# Reshaping an antibody against the toxin YoeB

The starting design is an antibody Fv, a pair of heavy and light variable domains, set against the bacterial toxin YoeB.

Target: MMEIKELRDDLKLYLKKHNLLKKYNKAKGLFENNPLHPSLNTEILEPKHRLIYSFRIDIQYRAIFLYIDDNEIEIIAITNHYK

Starting design: VH: EVQLVESGGGLVQPGGSLRLSCAASGFTLSDYQMNWVRQAPGKGLEWVGEILKVGPHETTHYAESVKGRFTISRDDSKNSLYLQMNSLKTEDTAVYYCARVPASGPDSDNPDDNKAPWGQGTTVTVSS VL: DIVMTQTPLSLSVTPGQPASISCKSSQSLTLLFGRIALNWVLQKPGQSPQRLIYEASNRDSGVPDRFSGSGSGTDFTLKISRVEAEDVGVYYCMQIMRGLTFGQGTKLEIK

A model of the two together, with the target as the first chain:
Amino acid sequence: MMEIKELRDDLKLYLKKHNLLKKYNKAKGLFENNPLHPSLNTEILEPKHRLIYSFRIDIQYRAIFLYIDDNEIEIIAITNHYK
Amino acid sequence: EVQLVESGGGLVQPGGSLRLSCAASGFTLSDYQMNWVRQAPGKGLEWVGEILKVGPHETTHYAESVKGRFTISRDDSKNSLYLQMNSLKTEDTAVYYCARVPASGPDSDNPDDNKAPWGQGTTVTVSS
Amino acid sequence: DIVMTQTPLSLSVTPGQPASISCKSSQSLTLLFGRIALNWVLQKPGQSPQRLIYEASNRDSGVPDRFSGSGSGTDFTLKISRVEAEDVGVYYCMQIMRGLTFGQGTKLEIK
Repeated sequence: MMEIKELRDDLKLYLKKHNLLKKYNKAKGLFENNPLHPSLNTEILEPKHRLIYSFRIDIQYRAIFLYIDDNEIEIIAITNHYK
Repeated sequence: EVQLVESGGGLVQPGGSLRLSCAASGFTLSDYQMNWVRQAPGKGLEWVGEILKVGPHETTHYAESVKGRFTISRDDSKNSLYLQMNSLKTEDTAVYYCARVPASGPDSDNPDDNKAPWGQGTTVTVSS
Repeated sequence: DIVMTQTPLSLSVTPGQPASISCKSSQSLTLLFGRIALNWVLQKPGQSPQRLIYEASNRDSGVPDRFSGSGSGTDFTLKISRVEAEDVGVYYCMQIMRGLTFGQGTKLEIK
């Protein structure tokens, strides 16, 4: 079972500002049960060598994450644009 | 060609401060995860910390031994990485390397993205 | 914290003979989509470290084919099929899942 580290305060505020808290918590639950759940559309970002991944929060927003442990990940960004 | 060149090492007293620089050429430093790694005399390699950027979000992480004392930053206009070292201790004596350490193989269309350059190192000596 | 354990810490090898280095991680280094967060690095005497192997088994450009890496999950091996004088140095396994953690290093010397 995968765990998501407690969000940084700035990311919590970003979710609040964009009315994404409920959607994020739902996506988090799906991810922690199955990171490859179809609705998450989990991806590895280019360039793949950075080992940076994303999963979908809603149609516009994605959580960007990296591993910190074989069973734990950290959200490092929330964005509606990749770069 | 992809290169990293460290500078700013020297002799400093315990409790002092020092700022190391790492100049990158042949690639845009902010597109990659960058690391500081050190090696004490006669010892193995020890990770110091990392910096990476995803969109507007910058993330840093540090080894427990330096957390609160060392700060990694970069200046995109100079394509340079920095290590600010405060409250230095004798156990911080080491050669300090900056490194681009990508995990990737040949997934990129640009073969330079597969390179994992290390700089030549800069020596920091913390002694009374 | 991810702990990387190398064995042996020292090798003395007759030229032309094989060498084998083991690396164990305290956690699985297999990530989503089959990515493996394990590299091997060589530091030759008086030089900066340089990557030899990425993702456990892929040789970096310019690395001779006598070097081979294998393993997955927590157990990894670097093999040199026929050691040459230029192979002397310290070999490190290194996890890259988050931050970098190095094994203790294996010093390779020629008998």

Every structure and binding outcome here is computed, and none has been measured. Numbering runs sequentially along each chain, and binder residues are labelled heavy or light.

The light chain's first binding loop, CDR-L1, lays light Leu31, Leu32, Phe33 and Arg35 across a largely hydrophobic patch that includes YoeB's Leu36, Ile44, Leu51, Tyr53 and Tyr67. Heavy Val54 and His57 in CDR-H2 meet target Ala77, while heavy Pro102 in CDR-H3 rests against target His49.

Each mutant is built on the running best, and its replacements carry forward only where stated.

## Heavy L52Y/light R35T

Heavy L52Y/light R35T, compared with the starting design, is predicted to reduce affinity sharply. Heavy Leu52 only grazes target Ile52, Leu66 and Ile76, whereas light Arg35 lies along target Ile44, Lys48 and Leu51. The mutant cannot be placed reliably, and either tyrosine's bulk or threonine's short reach could be responsible.

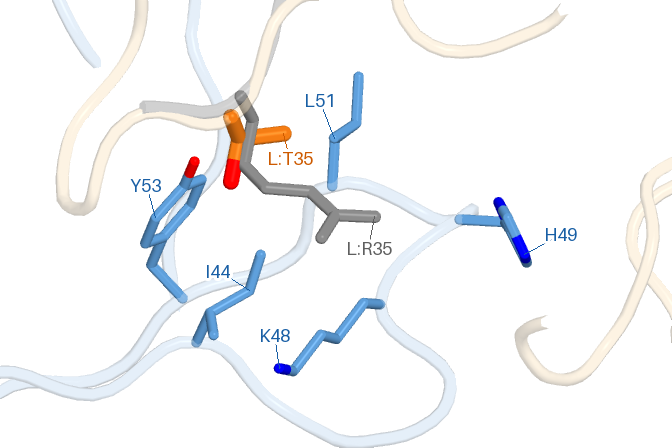
Light R35T near target Ile44, Lys48 and Leu51, with the old side chain gray, the new one orange and target residues blue. In every panel, a dashed line is a polar contact in that particular model; the text goes by what most predictions agree on, which may be fewer bonds.

## Light L31V/R98S

The light L31V/R98S mutant is a far weaker predicted binder than the running best. Light Leu31 touches target Leu51 and Tyr67, and light Arg98 in CDR-L3 touches target Ile68. Shorter side chains may fail to reach them, though no dependable structure confirms this.

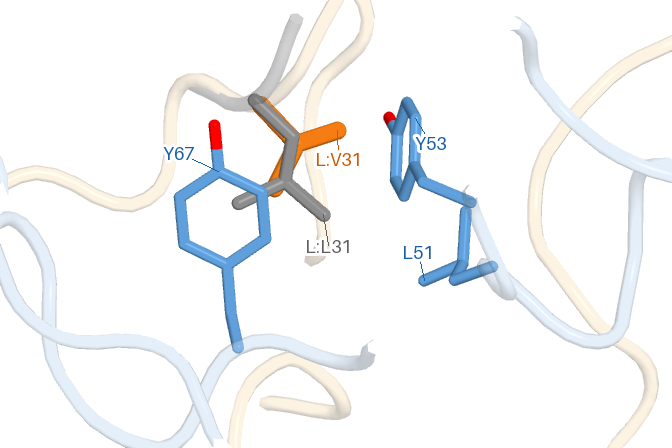
Light L31V overlaid on the earlier pose, beside target Leu51, Tyr53 and Tyr67.

## Light L31W

The binder bearing light L31W is expected to stick far worse than the running best. Its placement is uncertain, but tryptophan's double ring is probably too large for leucine's spot against target Leu51 and Tyr67.

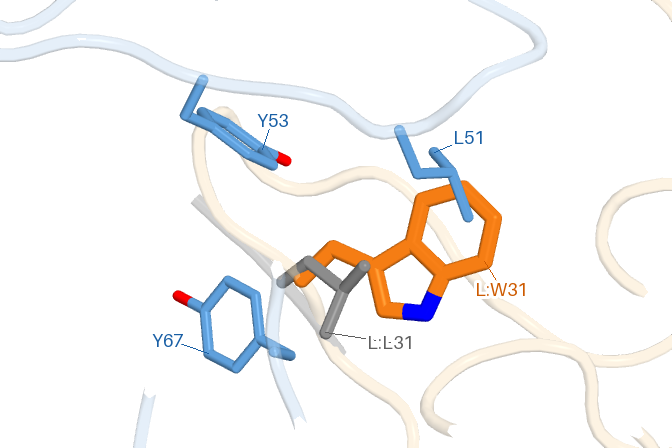
Light L31W overlaid on the earlier pose, beside target Leu51, Tyr53 and Tyr67.

## Heavy P102T/light L31I

For this binder, heavy P102T/light L31I helps predicted binding, and both replacements carry forward. Heavy Thr102 stays against target His49, while light Ile31 keeps leucine's partners and adds target Tyr53. Elsewhere, heavy Leu52 settles onto target Ile52, though hydrogen bonds to target Glu74 and the Asp70 backbone disappear. Isoleucine's branching may suit the patch, but neither replacement can be credited alone.

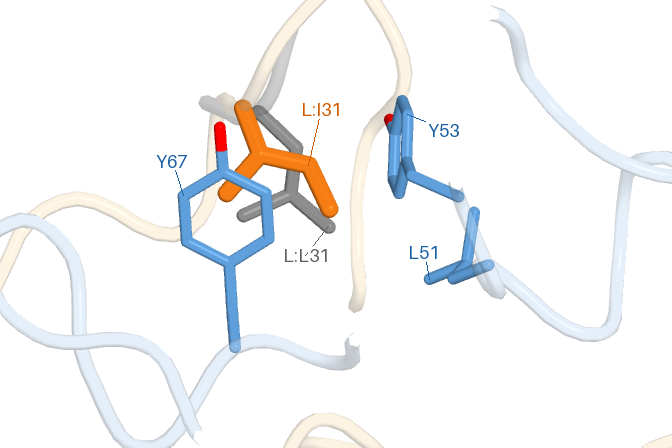
Light L31I beside target Leu51, Tyr53 and Tyr67.

## Light R35D

According to the structural model, light R35D greatly decreases binding. Arginine's long chain lies on target Ile44 and Leu51, and the mutant finds no convincing arrangement. Short, negatively charged aspartate is probably a poor cover for these hydrophobic residues.

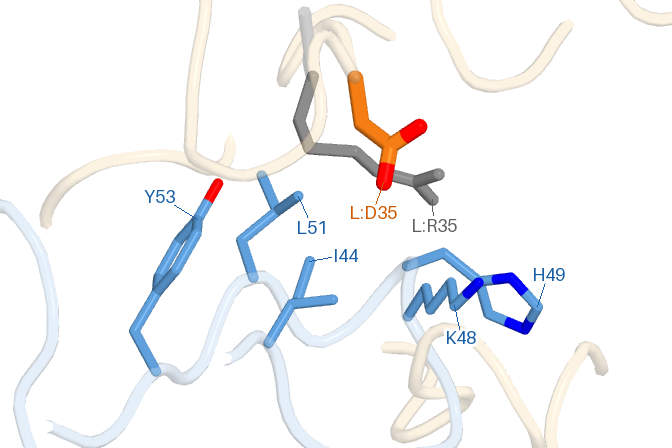
Light R35D overlaid on the earlier pose, near target Ile44, Lys48 and Leu51.

## Light F33Y

Light F33Y, compared with the running best, is predicted to reduce affinity steeply. Phenylalanine nestles among target Leu36, Thr42, Glu43, Ile44 and Tyr53. Tyrosine hydrogen-bonds to the Thr42 backbone but packs only against Leu36, suggesting that accommodating its hydroxyl unseats the ring.

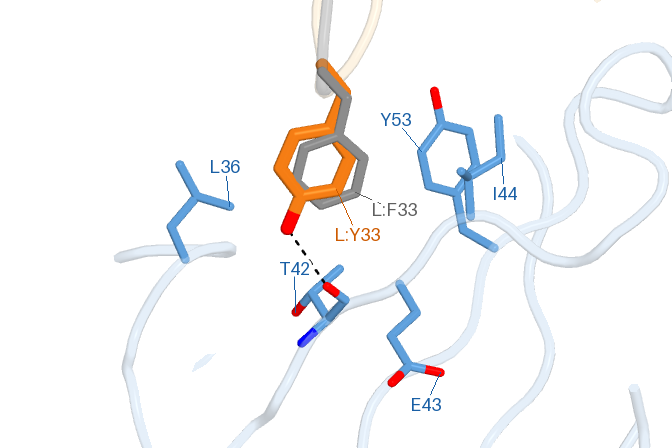
Light F33Y among target Leu36, Thr42, Ile44 and Tyr53.

## Heavy A103Y/light L32V

The heavy A103Y/light L32V mutant is modelled as a much weaker binder than the running best. Heavy Ala103 touches target His49, and light Leu32 covers target Pro35, Leu36 and Tyr53. Without a trustworthy mutant structure, crowding by tyrosine and lost reach with valine are both plausible.

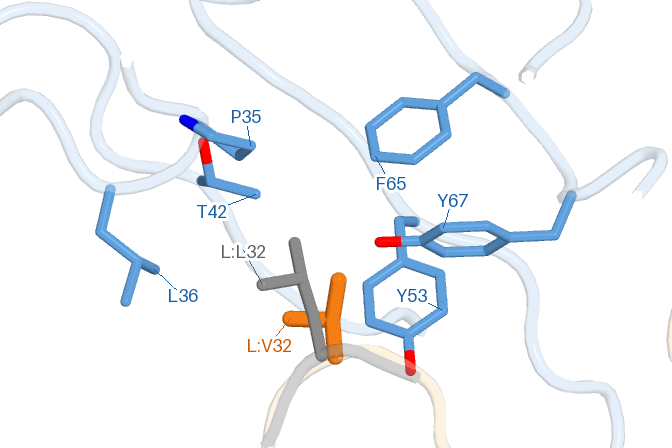
Light L32V overlaid on the earlier pose, near target Pro35, Leu36 and Tyr53.

## Light S28G/F33L

With light S28G/F33L, the binder is expected to stick much worse than the running best. Light Ser28 hydrogen-bonds through its backbone to target Asp70. Glycine may loosen the loop, and leucine lacks phenylalanine's flat face for target Ile44 and Tyr53, but the mutant's position is unresolved.

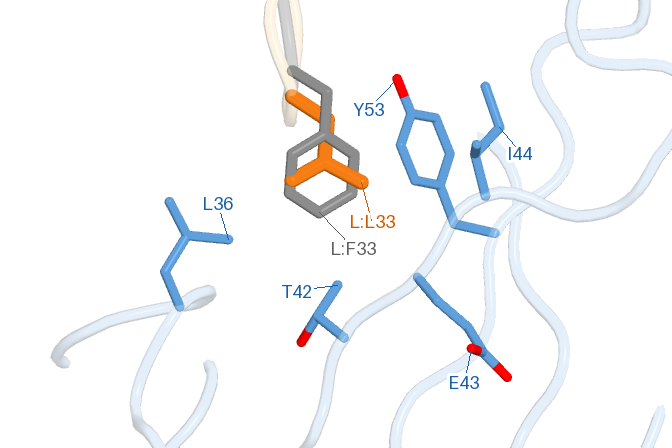
Light F33L among target Leu36, Thr42, Ile44 and Tyr53.

## Heavy H57F/light R35H

Heavy H57F/light R35H is roughly binding-neutral in the prediction, so the running best stands. Heavy His57 touches only target Ala77, while phenylalanine also reaches Asp10, Leu11, Tyr14 and Ile78. Light His35 retains arginine's contacts with target Ile44 and Leu51. The broader contact brings no net gain, so the replacements may offset each other.

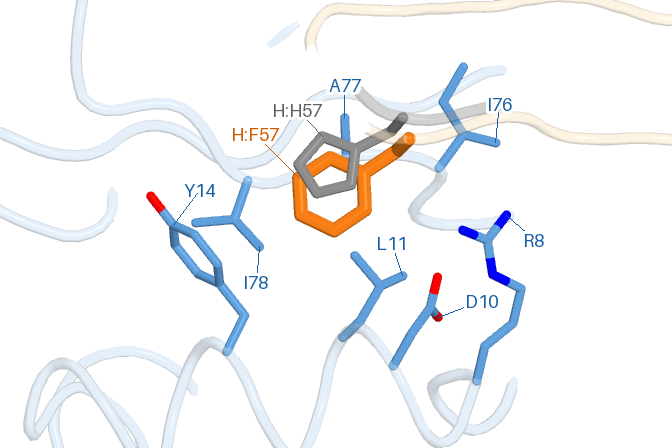
Heavy H57F near target Asp10, Leu11, Tyr14, Ala77 and Ile78.

## Heavy S104D

According to the model, heavy S104D severely decreases binding. This CDR-H3 serine has no consistent target partner here, and the mutant has no reliable placement, so contacts do not explain the loss.

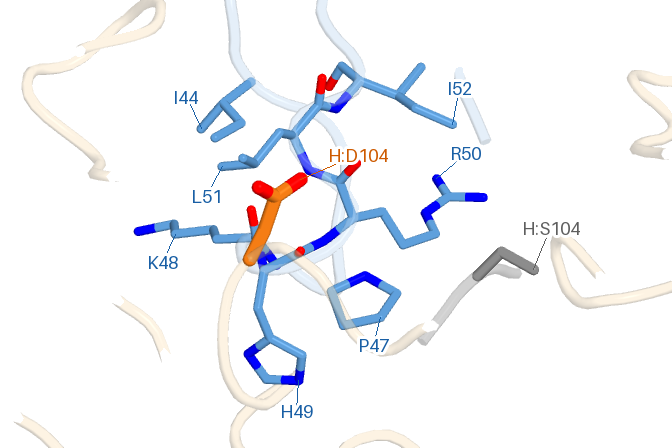
Heavy S104D overlaid on the earlier pose, near target Lys48, His49 and Arg50.

## Heavy A103L/light L32T

Heavy A103L/light L32T is predicted to drop affinity far below that of the running best. It enlarges the residue beside target His49 and puts a small polar one where leucine covers target Pro35, Leu36 and Tyr53. Either could hurt, and no clear complex emerges.

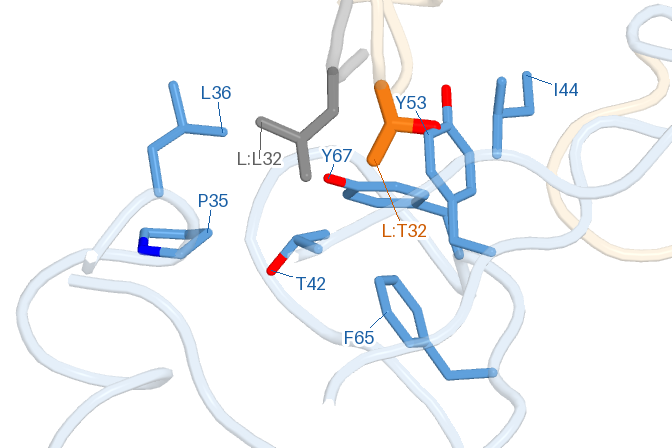
Light L32T overlaid on the earlier pose, near target Pro35, Leu36 and Tyr53.

## Heavy S104K/light L32T

The heavy S104K/light L32T mutant, set against the running best, is a far weaker predicted binder. It too lacks a settled pose. Losing light Leu32's hydrophobic packing is a recurring suspect, although swapping heavy Ser104 for a long, charged lysine may also contribute.

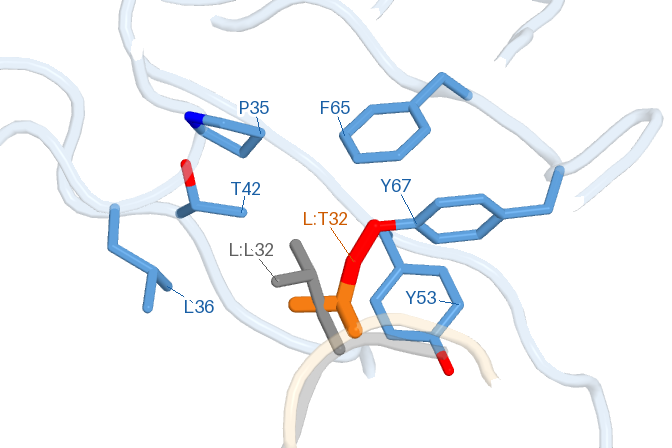
Light L32T near target Pro35, Leu36 and Tyr53.

## Heavy L52F/H57V

The binder bearing heavy L52F/H57V is expected to stick worse than the running best. Heavy Phe52 extends leucine's contact with target Ile52 to Leu66 and Ile76, and heavy Val57 keeps histidine's contact with target Ala77. Light Ile2 leaves target Asp69, but the contacts offer no clear cause for the decline.

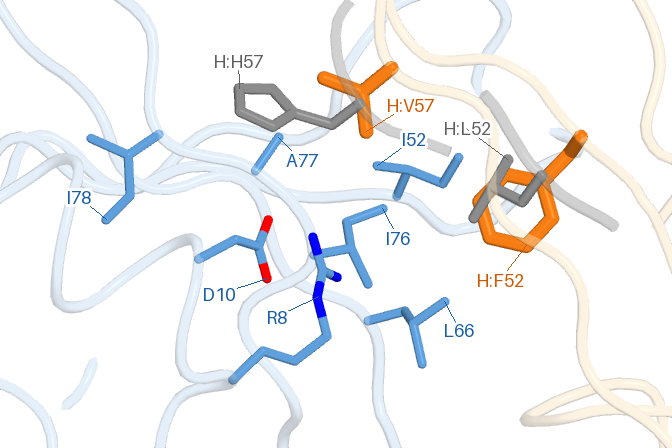
Heavy L52F/H57V near target Ile52, Leu66, Ile76 and Ala77.

## Heavy H57F

For this binder, heavy H57F helps predicted binding and joins the running best. Phenylalanine again reaches beyond target Ala77 to Asp10, Leu11, Tyr14 and Ile78, a mostly hydrophobic surface that plausibly prefers it to polar histidine. Heavy Thr59 and His61 gain hydrogen bonds to target Arg8 and Glu74, respectively. By implication, light R35H cancels this benefit in the earlier pairing.

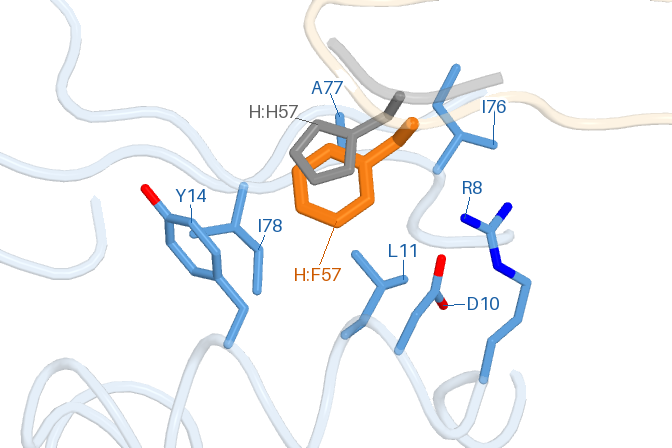
Heavy H57F near target Arg8, Leu11, Tyr14, Ala77 and Ile78.

## Heavy D31S/light F33E

In the model, heavy D31S/light F33E greatly decreases binding. Heavy position 31 in CDR-H1 just brushes target Arg50 either way. Light Glu33 gives up the ring's packing and merely skims target Ile44, making a charge in this hydrophobic site the likelier cause.

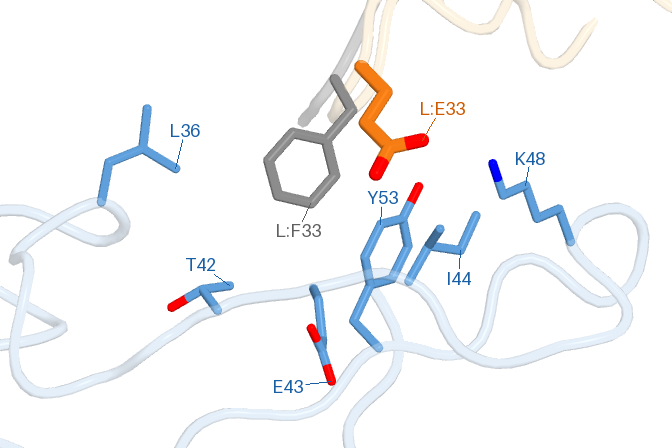
Light F33E among target Leu36, Glu43, Ile44 and Tyr53.

## Light I31Y/M97Y

Light I31Y/M97Y, compared with the running best, is predicted to reduce affinity drastically. Light Ile31 and Met97 both lean on target Tyr67. Two tyrosines may overcrowd that area, though the mutant's structure is too uncertain to tell.

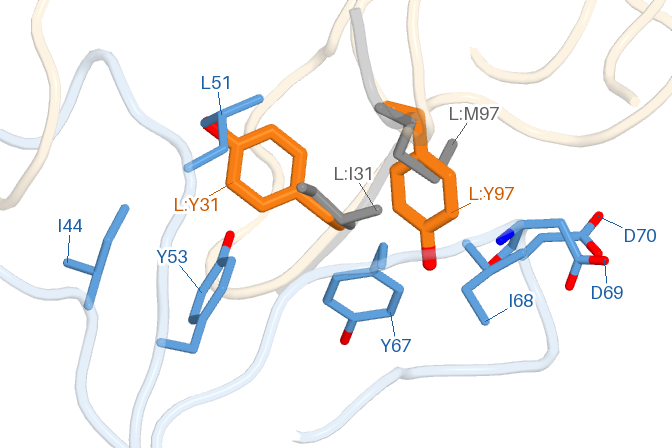
Light I31Y/M97Y overlaid on the earlier pose, near target Leu51, Tyr53, Tyr67 and Asp69.

## Heavy T102L

The heavy T102L mutant is computed to bind about as well as the running best, and is not kept. Leucine touches target His49 as threonine does. Heavy Asp107 gains contact with target Lys48 while heavy Ala103 loses target His49, perhaps an even trade.

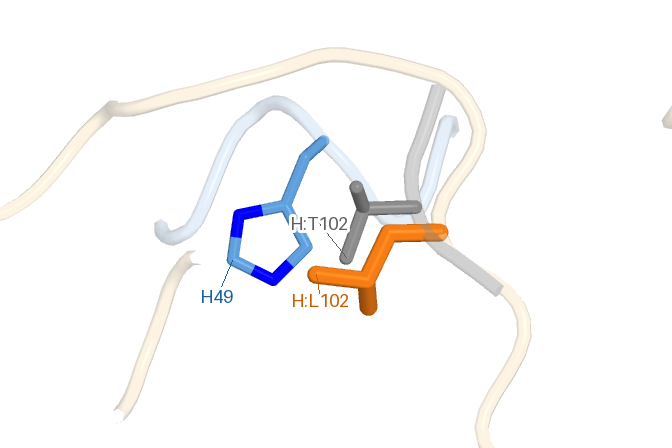
Heavy T102L beside target His49.

## Heavy S104G/light I31L

The binder bearing heavy S104G/light I31L is expected to stick better than the running best, and both replacements are kept. Heavy Ser104 by now rests on target His49, which glycine hardly reaches. The restored light Leu31 keeps isoleucine's partners, and light Leu32 regains a backbone hydrogen bond to target Tyr67. Glycine may let CDR-H3 settle more comfortably, but the two effects cannot be separated.

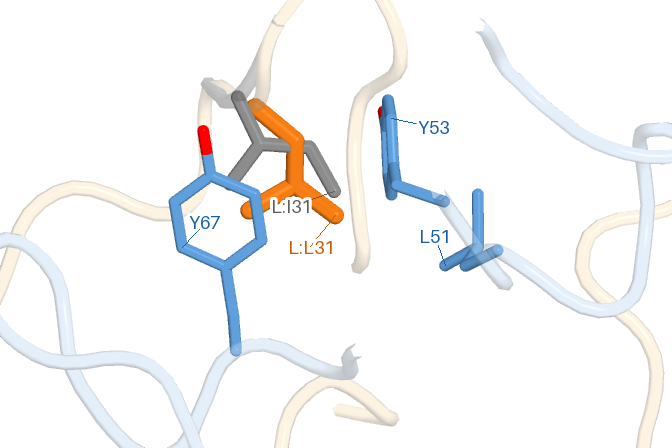
Light I31L beside target Leu51, Tyr53 and Tyr67.

## The final design: heavy H57F/P102T/S104G

The best design overall carries heavy H57F/P102T/S104G, with the light chain back at its starting sequence. Its interface is modelled with confidence, and it is predicted to bind far better than the starting design.

Final design: VH: EVQLVESGGGLVQPGGSLRLSCAASGFTLSDYQMNWVRQAPGKGLEWVGEILKVGPFETTHYAESVKGRFTISRDDSKNSLYLQMNSLKTEDTAVYYCARVTAGGPDSDNPDDNKAPWGQGTTVTVSS VL: DIVMTQTPLSLSVTPGQPASISCKSSQSLTLLFGRIALNWVLQKPGQSPQRLIYEASNRDSGVPDRFSGSGSGTDFTLKISRVEAEDVGVYYCMQIMRGLTFGQGTKLEIK

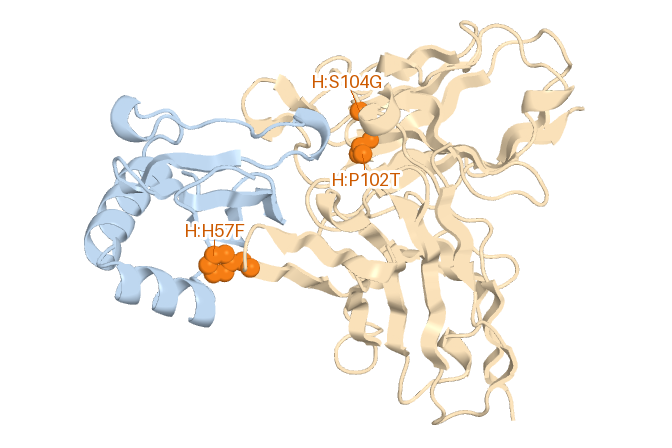
The final complex, with the target pale blue, the binder pale orange and side chains that differ from the start as orange spheres.

## What YoeB wants from a binder

The predictions favor a closely fitted CDR-L1 over the hydrophobic patch around target Tyr53. That means leucine or isoleucine at light 31, phenylalanine at light 33 and arginine at light 35. Leucine also looks preferable at light 32, although it is only ever replaced alongside another residue.

On the heavy chain, they favor a nonpolar aromatic ring at 57, reaching target Leu11, Tyr14 and Ile78. Near target His49, heavy 102 accepts threonine or leucine, while small residues seem best at heavy 103 and 104. In the final model, heavy Ala103 forms a backbone-to-backbone hydrogen bond with that histidine.

The predictions argue against tryptophan at light 31, a hydroxyl or probably a negative charge at light 33, and aspartate at light 35 or heavy 104. Even an added hydrogen bond can accompany weaker predicted binding when it comes at the cost of well-fitted packing.